The target was a bacterial 3-hydroxybutyrate dehydrogenase.

Target sequence: MVSDKVVLITGAASGIGYEIGVDFLREGAKVAFIDINENRLNKALEVINDYDCIGLQCDVSKEDELKIAIDKTIEQYGKIDVLINNAGLQHVASVEDFPADKFEEMIQVMLVAPFVASKYVLPTMKKEGWGRIINISSIWESCL

Starting minibinder sequence: MPLRIDTFNYPLVFDGKKPGGEDGRLHVRITIIIITVEDDPDKAKASAEEYIDFIERTIARYLASQ

Folding the sequences together gives this model.
């Protein structure tokens, strides 16, 4: 059901984001793998270089970088059908010791960036009458 | 065009690396929100369920390998 779909995934150089991207490729999709860590991204894509995919280094907390990554994906593949917001940050501390600046950074990556990415892809999805935006978050409950 | 929003929650327990890098037993909750843009509203629910099933299988396989 995903053949010929164009997928953009954030936090995709490792872990769940990477595995989702690979599964989409195996089903015939085209995938843009987005990650802040360029070296990890390059190493991850070496393994799957025979699939139709691109890697784009991007700090999703920077709206201008995120827009550029989205624009480059559309330039490469003509569209974005599926947006997967998987980028996240983890910081473990008790509530009273949790740095406020770290919490703000988590909000920027986990809430604001998905909104910004959605803002840039939704018009195309509405014009085509088709789109999926998938927001993935994880919370380490044993650390609360 | 109306948007369909579906939310799925998965409380999980597994052995692995804690956020600080040390080994241990981990309790994780994964929340997946699917926003469906679909011009045929009769298909929107079934399509959201197909995509969650696809994502869920990938996550399950990844976590089992950890």
């Amino acid at each position: 059901m995903v053949s010929d779909k164009v997928v953009l995934i954030t936090g995709a150089a490792s872990g769940i984001g990477y595995e989702i991207g690979v599964d989409f490729l195996r089903e015939g999709a085209k995938v843009a793998f987005i990650d802040i860590n360029e070296n990890r991204l390059n190493k991850a894509l070496e393994v799957i270089n025979d699939y139709d995919c691109i890697g784009l280094q991007c700090d999703v907390s920077k709206e201008d970088e995120l827009k550029i990554a989205i624009d480059k994906t559309i330039e490469q593949y003509g569209k974005i059908d599926v947006l997967i917001n998987n980028a996240g940050l983890q910081h473990v501390a008790s509530v009273e010791d949790f740095p406020a600046d770290k919490f703000e950074e988590m909000i920027q990556v986990m809430l604001v960036a998905p909104f910004v990415a959605s803002k840039y892809v939704l018009p195309t999805m509405k014009k085509e009458g088709w789109g999926r935006i998938i927001n993935i978050s994880s919370i380490w409950e044993s650390c609360l | 065009m109306p948007l369909r929003i579906d939310t799925f929650n998965y409380p999980l327990v597994f052995d692995g690396k804690k956020p600080g890098g040390e080994d241990g037993r981990l309790h994780v909750r994964i929340t997946i929100i699917i926003i469906t843009v679909e011009d045929d509203p009769d298909k929107a629910k079934a399509s959201a369920e197909e995509y969650i099933d696809f994502i869920e299988r990938t996550i399950a396989r990844y976590l089992a390998s950890q």

All the structures and outcomes described here came from computational prediction, and none was measured in an experiment.

The first mutant was R29S/D39P/T58V. The binder's Arg29, on its second strand, formed a salt bridge with target Glu141; its loop residue Asp39 made a backbone hydrogen bond to target Gly129; and its helical Thr58 lay against target Glu19, Ile20 and Asp23, hydrogen-bonding to the last. The calculation favored this mutant, which became the working design. All those polar links were gone, although Ser29 kept a backbone bond to target Ile139 and Val58 kept the packing. Valine may have suited the greasy Ile20, or proline may have stiffened the loop, but their effects could not be separated.

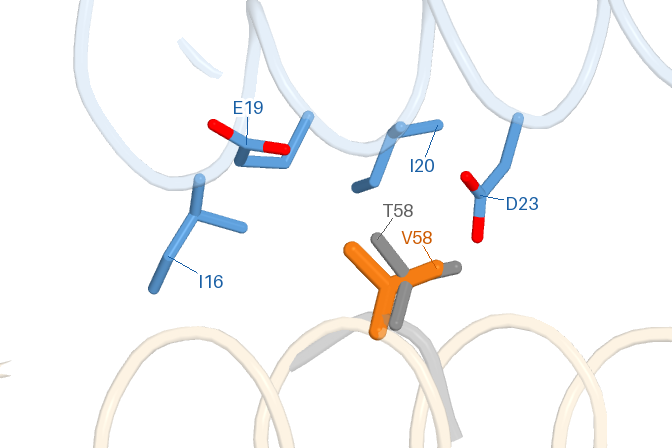
T58V beside target Ile16, Glu19, Ile20 and Asp23, with the old side chain gray, the new one orange and target residues blue. Only one of the repeated predictions is pictured each time, with dashes for its possible hydrogen bonds; the discussion ignores those that don't recur across predictions.

In V28A/S47T/R61Q, the binder gave up Val28, which rested on target Trp140; Ser47, which hydrogen-bonded to target Arg132; and Arg61, which formed salt bridges with target Glu19 and Asp23. The combination was predicted to destabilize the complex severely. No reliable pose emerged, so there were no new contacts to read. Disturbing the strand and both ends of the helix at once may have been too much.

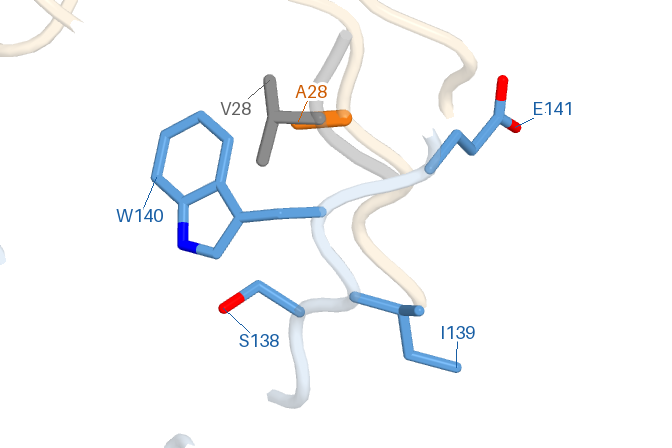
V28A near target Ser138, Ile139, Trp140 and Glu141.

F54Y/R61Y placed tyrosines on the binder's helix, where Phe54 touched target Met1, Asp23 and Phe24 and Arg61 held its salt bridges. The calculation was indifferent, and the working design stayed. Tyr54 added packing on target Ile20 and a hydrogen bond to target Asp23, while Tyr61 found no lasting partner. Either a gain offset a loss, or the salt bridges were worth little, perhaps because target Arg26 put a like charge nearby.

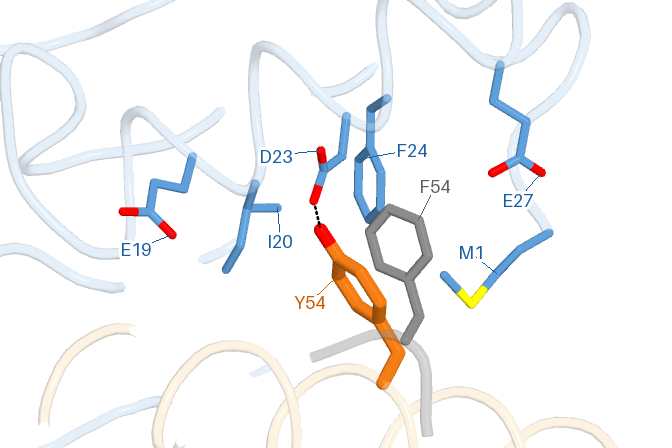
F54Y among target Met1, Glu19, Ile20, Asp23, Phe24 and Glu27.

P39N replaced the binder's loop proline, which only grazed target Gly129. It was strongly disfavored by the calculation. Yet Asn39 packed against Gly129 and restored the backbone hydrogen bond that aspartate had made, while binder Arg61 lost its salt bridge to target Glu19. I would infer that proline's restraint of the binder's own backbone mattered more than contact at this position.

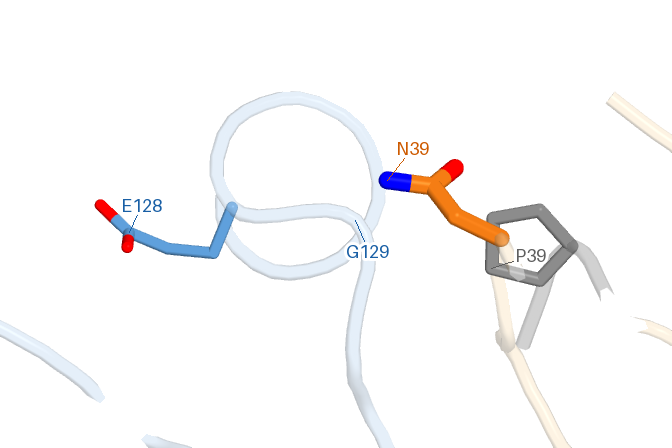
P39N next to target Glu128 and Gly129.

Near the binder's amino terminus, L3R changed a loop leucine that leaned on target Lys126. Predicted stability hardly moved, and the substitution was dropped. Arg3 still packed there and added a hydrogen bond to the lysine's backbone, but binder Phe14 left target Trp140. The long aliphatic stem of arginine probably stood in adequately for leucine.

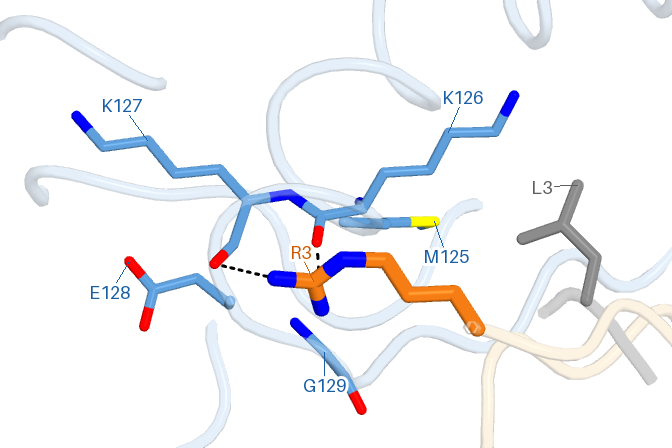
L3R beside target Met125 through Gly129, with the old binder laid onto the new pose.

I35L altered a binder strand residue that both packed on target Ile133 and bonded to its backbone. This was predicted to stabilize the complex, and the mutant became the working design. Leu35 kept the backbone bond but lost the packing. Elsewhere, binder Leu3, Leu26 and Ile55 picked up target Gly129, Glu141 and Ile134, respectively, while binder Phe14 and His27 lost contacts. Moving the side-chain branch away from the backbone may have let the strand settle differently; the local contacts did not explain the gain.

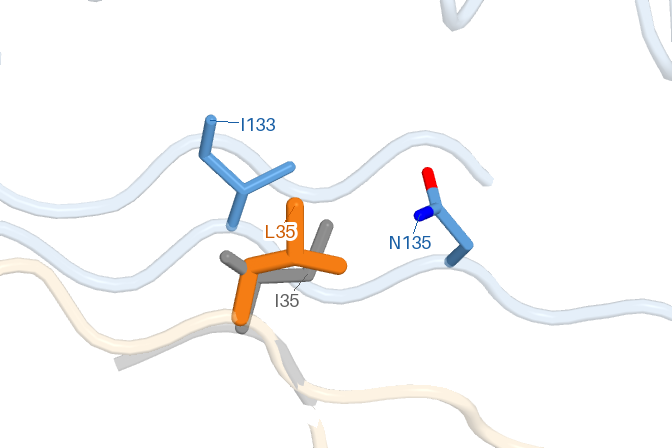
I35L opposite target Ile133 and Asn135.

G16A/G24V/I34L changed binder Gly16 and Gly24, strand residues with no persistent target contact, and Ile34, which sat on target Ile134. The calculation weighed heavily against it. Leu34 still touched Ile134, and neither Ala16 nor Val24 engaged the target, but binder Leu3 came away from target Lys126 and Gly129. Glycine permits backbone angles that other residues resist, so strain within the binder was a plausible cause.

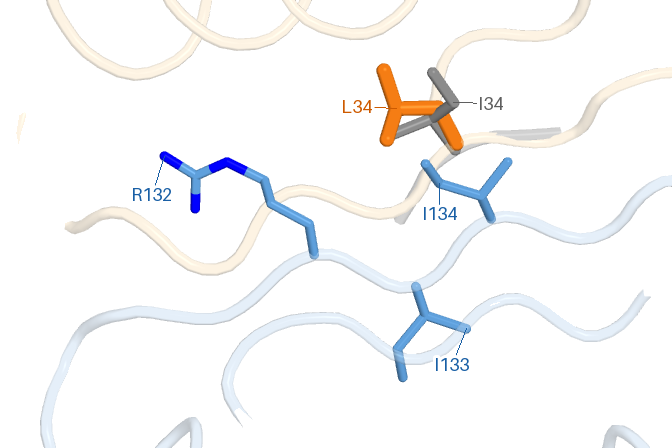
I34L facing target Arg132, Ile133 and Ile134.

H27Y/V28Y/T36Q lay along the binder's second strand, where His27 brushed target Glu141, Val28 touched target Trp140 and Thr36 touched target Arg132. A large destabilization of the complex was predicted. Even so, Tyr27 bonded to the backbone of Glu141 and reached target Cys143, Tyr28 stayed on Trp140, and Gln36 hydrogen-bonded to Arg132. Binder Val37 lost target Met125, but the contacts offered no clear account of so large a penalty.

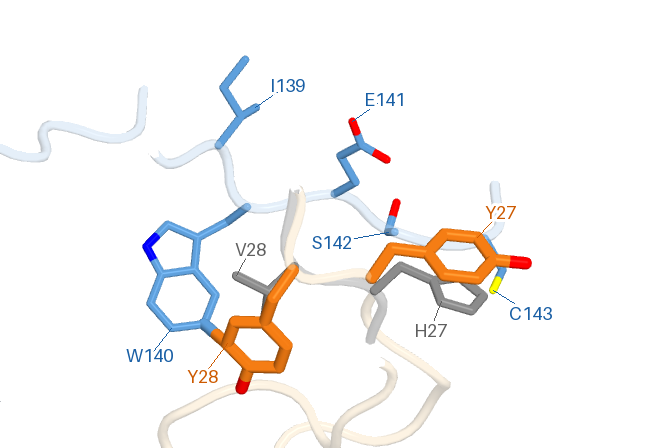
H27Y and V28Y along target Ile139, Trp140, Glu141, Ser142 and Cys143.

Next came L3F/V28A/I32M. Binder Leu3 lay on target Lys126 and Gly129, binder Val28 on target Trp140, and binder Ile32 at the fringe of target Ile134, Asn135 and Ile136. This mutant was sharply disfavored. Phe3 and Ala28 kept their partners, and Met32 packed more fully on both isoleucines. Every mutant replacing Val28 had now fared badly, hinting that this strand-forming residue supported the fold, though it was never changed alone.

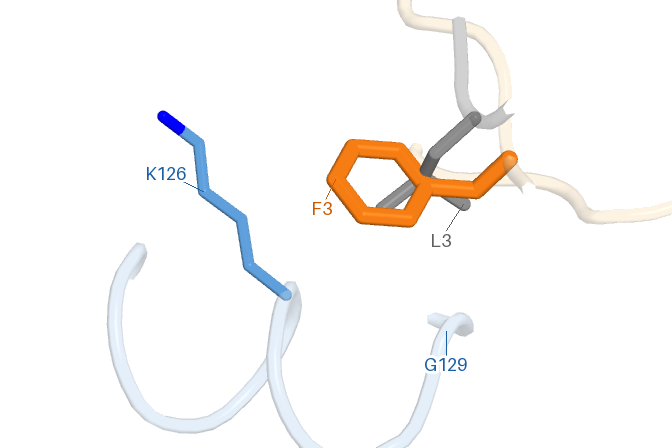
L3F against target Lys126 and Gly129.

G24V was then tested alone, at a binder glycine that made no sustained contact with the target. It was predicted to destabilize the complex markedly. Val24 made no such contact either, yet binder Leu3 again left target Lys126 and Gly129, and binder Ile30 left target Ser138. A branched side chain probably distorted the start of the strand, and this could have sufficed to explain the earlier G16A/G24V/I34L result.

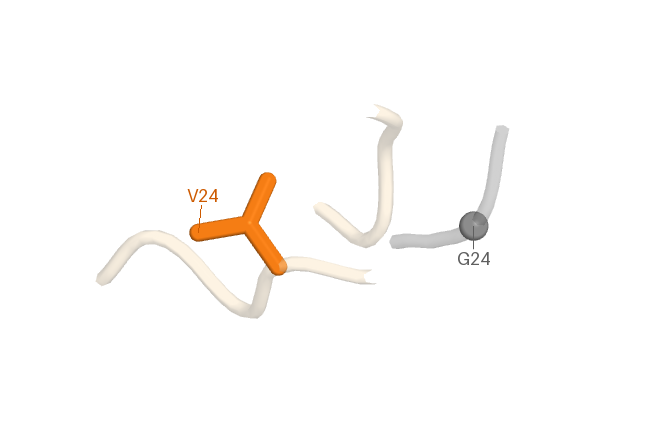
G24V with the old binder laid onto the new pose and no target residue close enough to draw.

V37K/I52A paired a loop substitution with a helical one. Binder Val37 packed on target Met125, Trp130 and Gly131 and bonded through its backbone to Gly131 and Arg132, whereas binder Ile52 had no regular target partner. The pair was favored by the calculation and was carried forward as the working design.

The pose shifted, with the binder's second strand sliding two residues along the target's. Lys37 touched only target Gly129, and Leu35 took over the site beside target Met125 and Gly131. Binder Ser29, Thr31 and Ile33 now paired with target Ser137, Asn135 and Ile133, while binder Arg25 reached target Glu141 and binder Lys18 reached target Trp140. Lysine may have fitted valine's hydrophobic site poorly and so encouraged the new register, although Ala52, still out of contact, could have contributed through the binder's own packing.

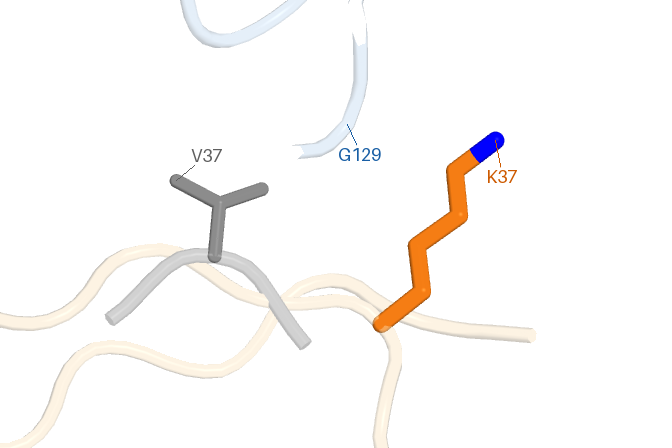
V37K near target Gly129, with the old binder laid onto the new pose.

T31S removed a methyl group from a binder strand residue whose backbone bonded to target Asn135. The calculation registered no real difference, and threonine was retained. Ser31 made the same bond, as one might expect of an interaction that needed only the main chain.

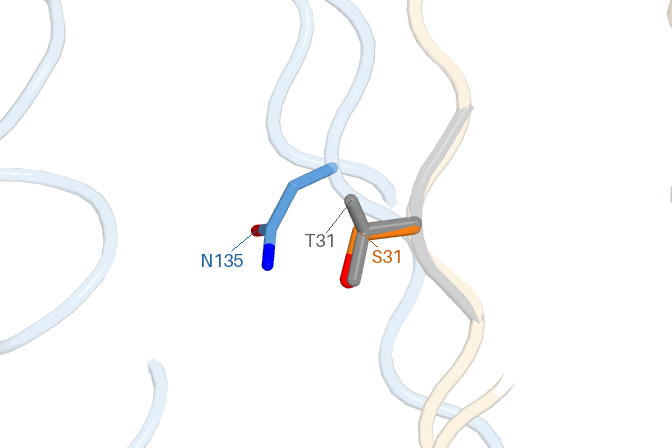
T31S opposite target Asn135.

In R25K/I33N/E50L, binder Arg25 had formed a salt bridge with target Glu141, binder Ile33 had packed on and paired with target Ile133, and binder Glu50 had touched target Met1. The mutant was predicted to leave stability about where it was, and was not adopted. Lys25 lost the salt bridge but kept its backbone bond, Asn33 added a hydrogen bond to the backbone of Ile133, and Leu50 scarcely reached Met1. Preserved strand pairing may have cushioned these changes.

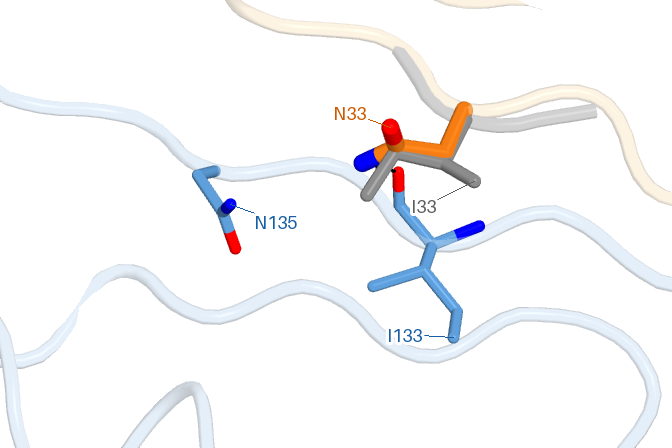
I33N alongside target Ile133 and Asn135.

S29F/L35K/Y62H involved binder Ser29, paired with target Ser137; binder Leu35, against target Met125 and Gly131; and binder Tyr62, over target Gly15, Ile16 and Glu19. The calculation disfavored it by a wide margin. Phe29 kept the pairing and His62 gained a hydrogen bond to Glu19, while Lys35 traded Met125 for target Leu122. Putting a charge into that hydrophobic site seemed a likely cost, though the smaller ring at position 62 could also have mattered.

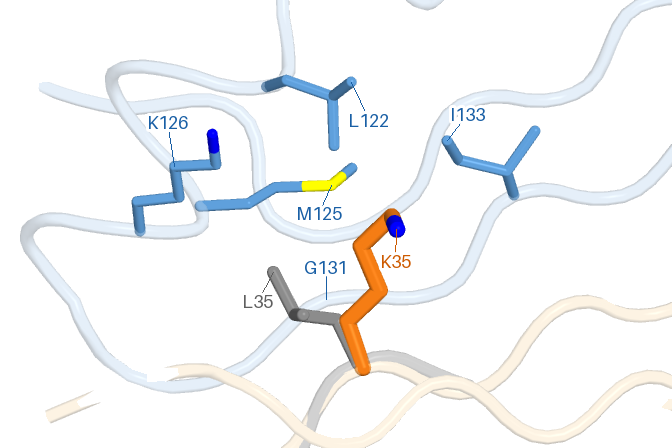
L35K among target Leu122, Met125, Lys126, Gly131 and Ile133.

L35I/K37Y/V58T revisited binder Leu35 at the target's Met125 site, Lys37 beside target Gly129, and Val58 on target Glu19, Ile20 and Asp23. The complex was predicted to be much less stable. The strand slid back to its original register: Ile35 paired with target Ile133, and Tyr37 occupied valine's old site. Thr58 regained its hydrogen bond to Asp23. A hydrophobic residue at position 37 may have drawn the strand back, but the reversions at 35 and 58 could have shared the blame.

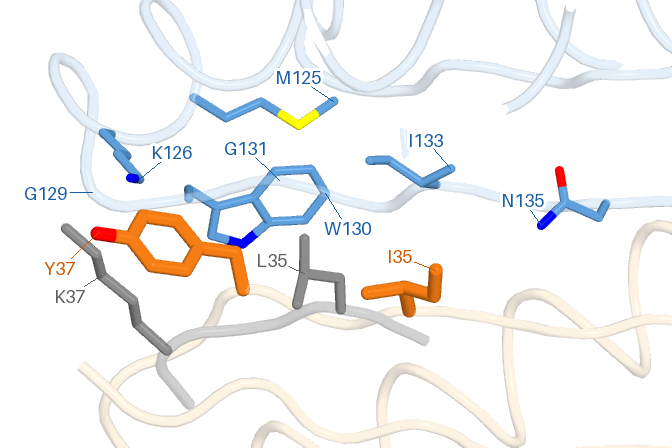
L35I and K37Y near target Met125, Lys126, Gly131 and Ile133, with the old binder laid onto the new pose.

E50D shortened an acidic side chain on the binder's helix that rested against target Met1. It was neither favored nor disfavored, so glutamate stayed. Asp50 all but lost the contact, as Leu50 had, suggesting that this peripheral touch contributed little.

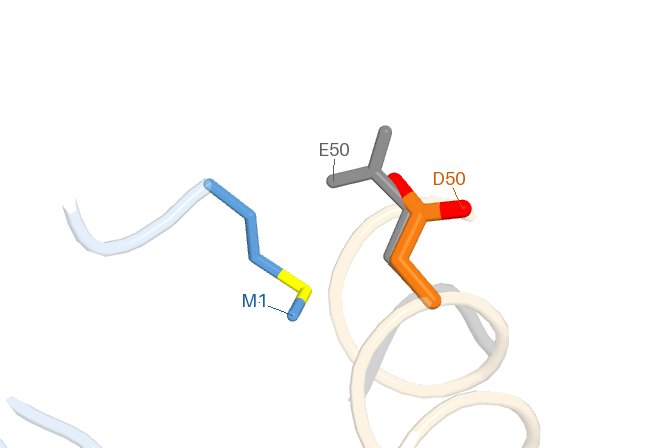
E50D beside target Met1.

S29Y put a large ring where the binder's serine bonded through its backbone to target Ser137. The predicted effect was negligible, and the working design was unchanged. Tyr29 kept that bond and gained nothing, so the ring presumably found room without finding a partner. That made Phe29 a less likely culprit in S29F/L35K/Y62H.

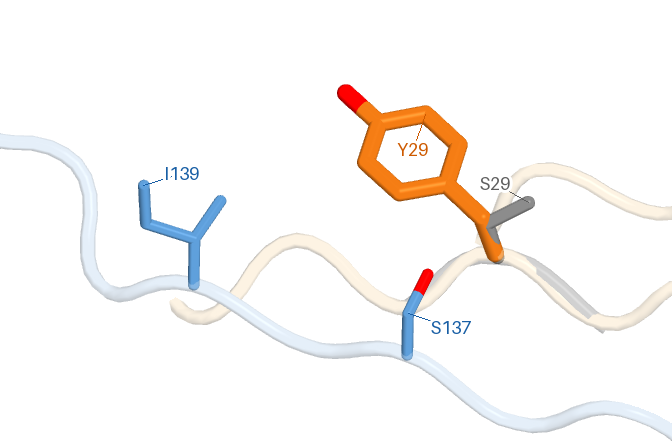
S29Y near target Ser137 and Ile139.

I59Y enlarged a residue on the binder's helix that packed against target Ile16. The calculation treated the two designs about equally, and isoleucine was kept. Tyr59 extended to target Ile136 as well, but binder Tyr62 lost target Glu19, so the extra packing may simply have been offset.

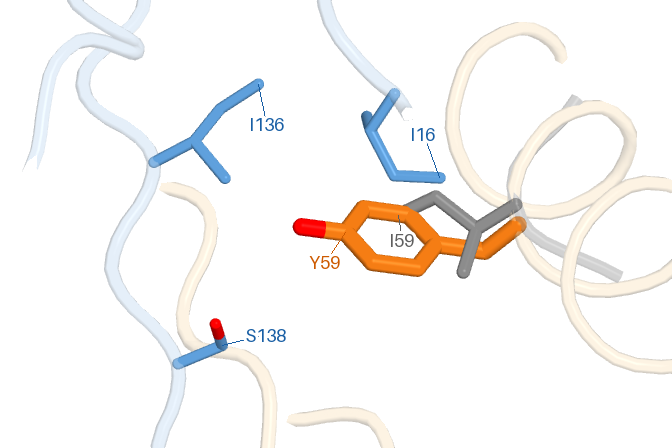
I59Y among target Ile16, Ile136 and Ser138.

D23V/L35E changed the binder's Asp23, which just reached target Cys143, and its Leu35, which lay on target Met125 and Gly131. This was predicted to destabilize the complex substantially. Val23 remained marginal, while Glu35 kept the packing but lost the backbone hydrogen bond to target Arg132. As with lysine, a charge in that hydrophobic site was the likely problem, although valine next to binder Gly24 might also have strained the fold.

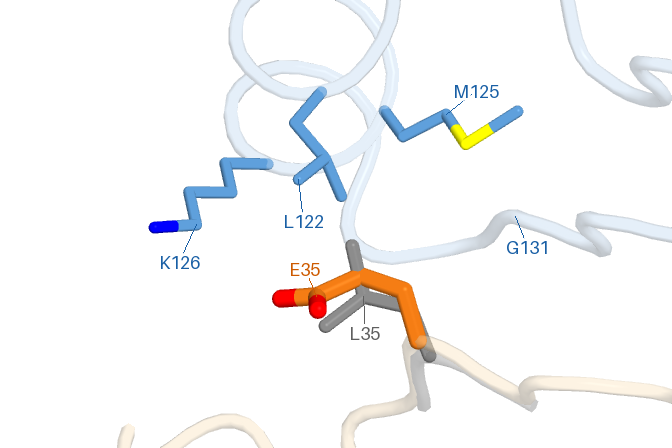
L35E near target Leu122, Met125, Lys126 and Gly131.

The best design overall was therefore R29S/I35L/V37K/D39P/I52A/T58V. It had a confidently modelled interface and was strongly favored over the starting design by the calculation.

Final sequence: MPLRIDTFNYPLVFDGKKPGGEDGRLHVSITIIILTKEPDPDKAKASAEEYADFIERVIARYLASQ

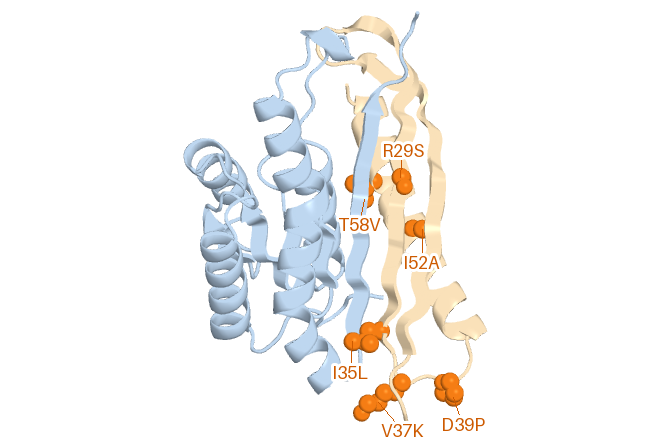
The whole final complex, with the target pale blue, the binder pale orange and side chains that differ from the start as orange spheres.

Against this target, the predictions favored a binder that paired a strand with target Gly131 through Glu141 and laid a helix alongside. In the preferred register, binder residues 25, 27, 29, 31, 33 and 35 supplied the backbone bonds. Positions 29 and 31 tolerated other side chains, whereas position 35 did best with leucine against target Met125, with Lys37 left out in the loop. Binder Lys18, Pro19, Leu26 and Leu63 gathered around target Trp140.

On the helix, the favored design used aromatic residues at 51 and 54 against target Phe24, aliphatic ones at 55, 58 and 59 over target Ile16, Ile20, Ile134 and Ile136, and Tyr62 beside target Ile16. Most of these assignments rested on modelled contacts rather than single substitutions.

The clearest things to avoid were valine in place of binder Gly24 and asparagine in place of binder Pro39, both of which probably served the binder's own shape. Charge at position 35, a return to the old register and replacement of Val28 were also disfavored, though only in combined mutants. Added hydrogen bonds were a poor guide to predicted stability, which seemed to depend more on strand register, hydrophobic fit and an unstrained backbone.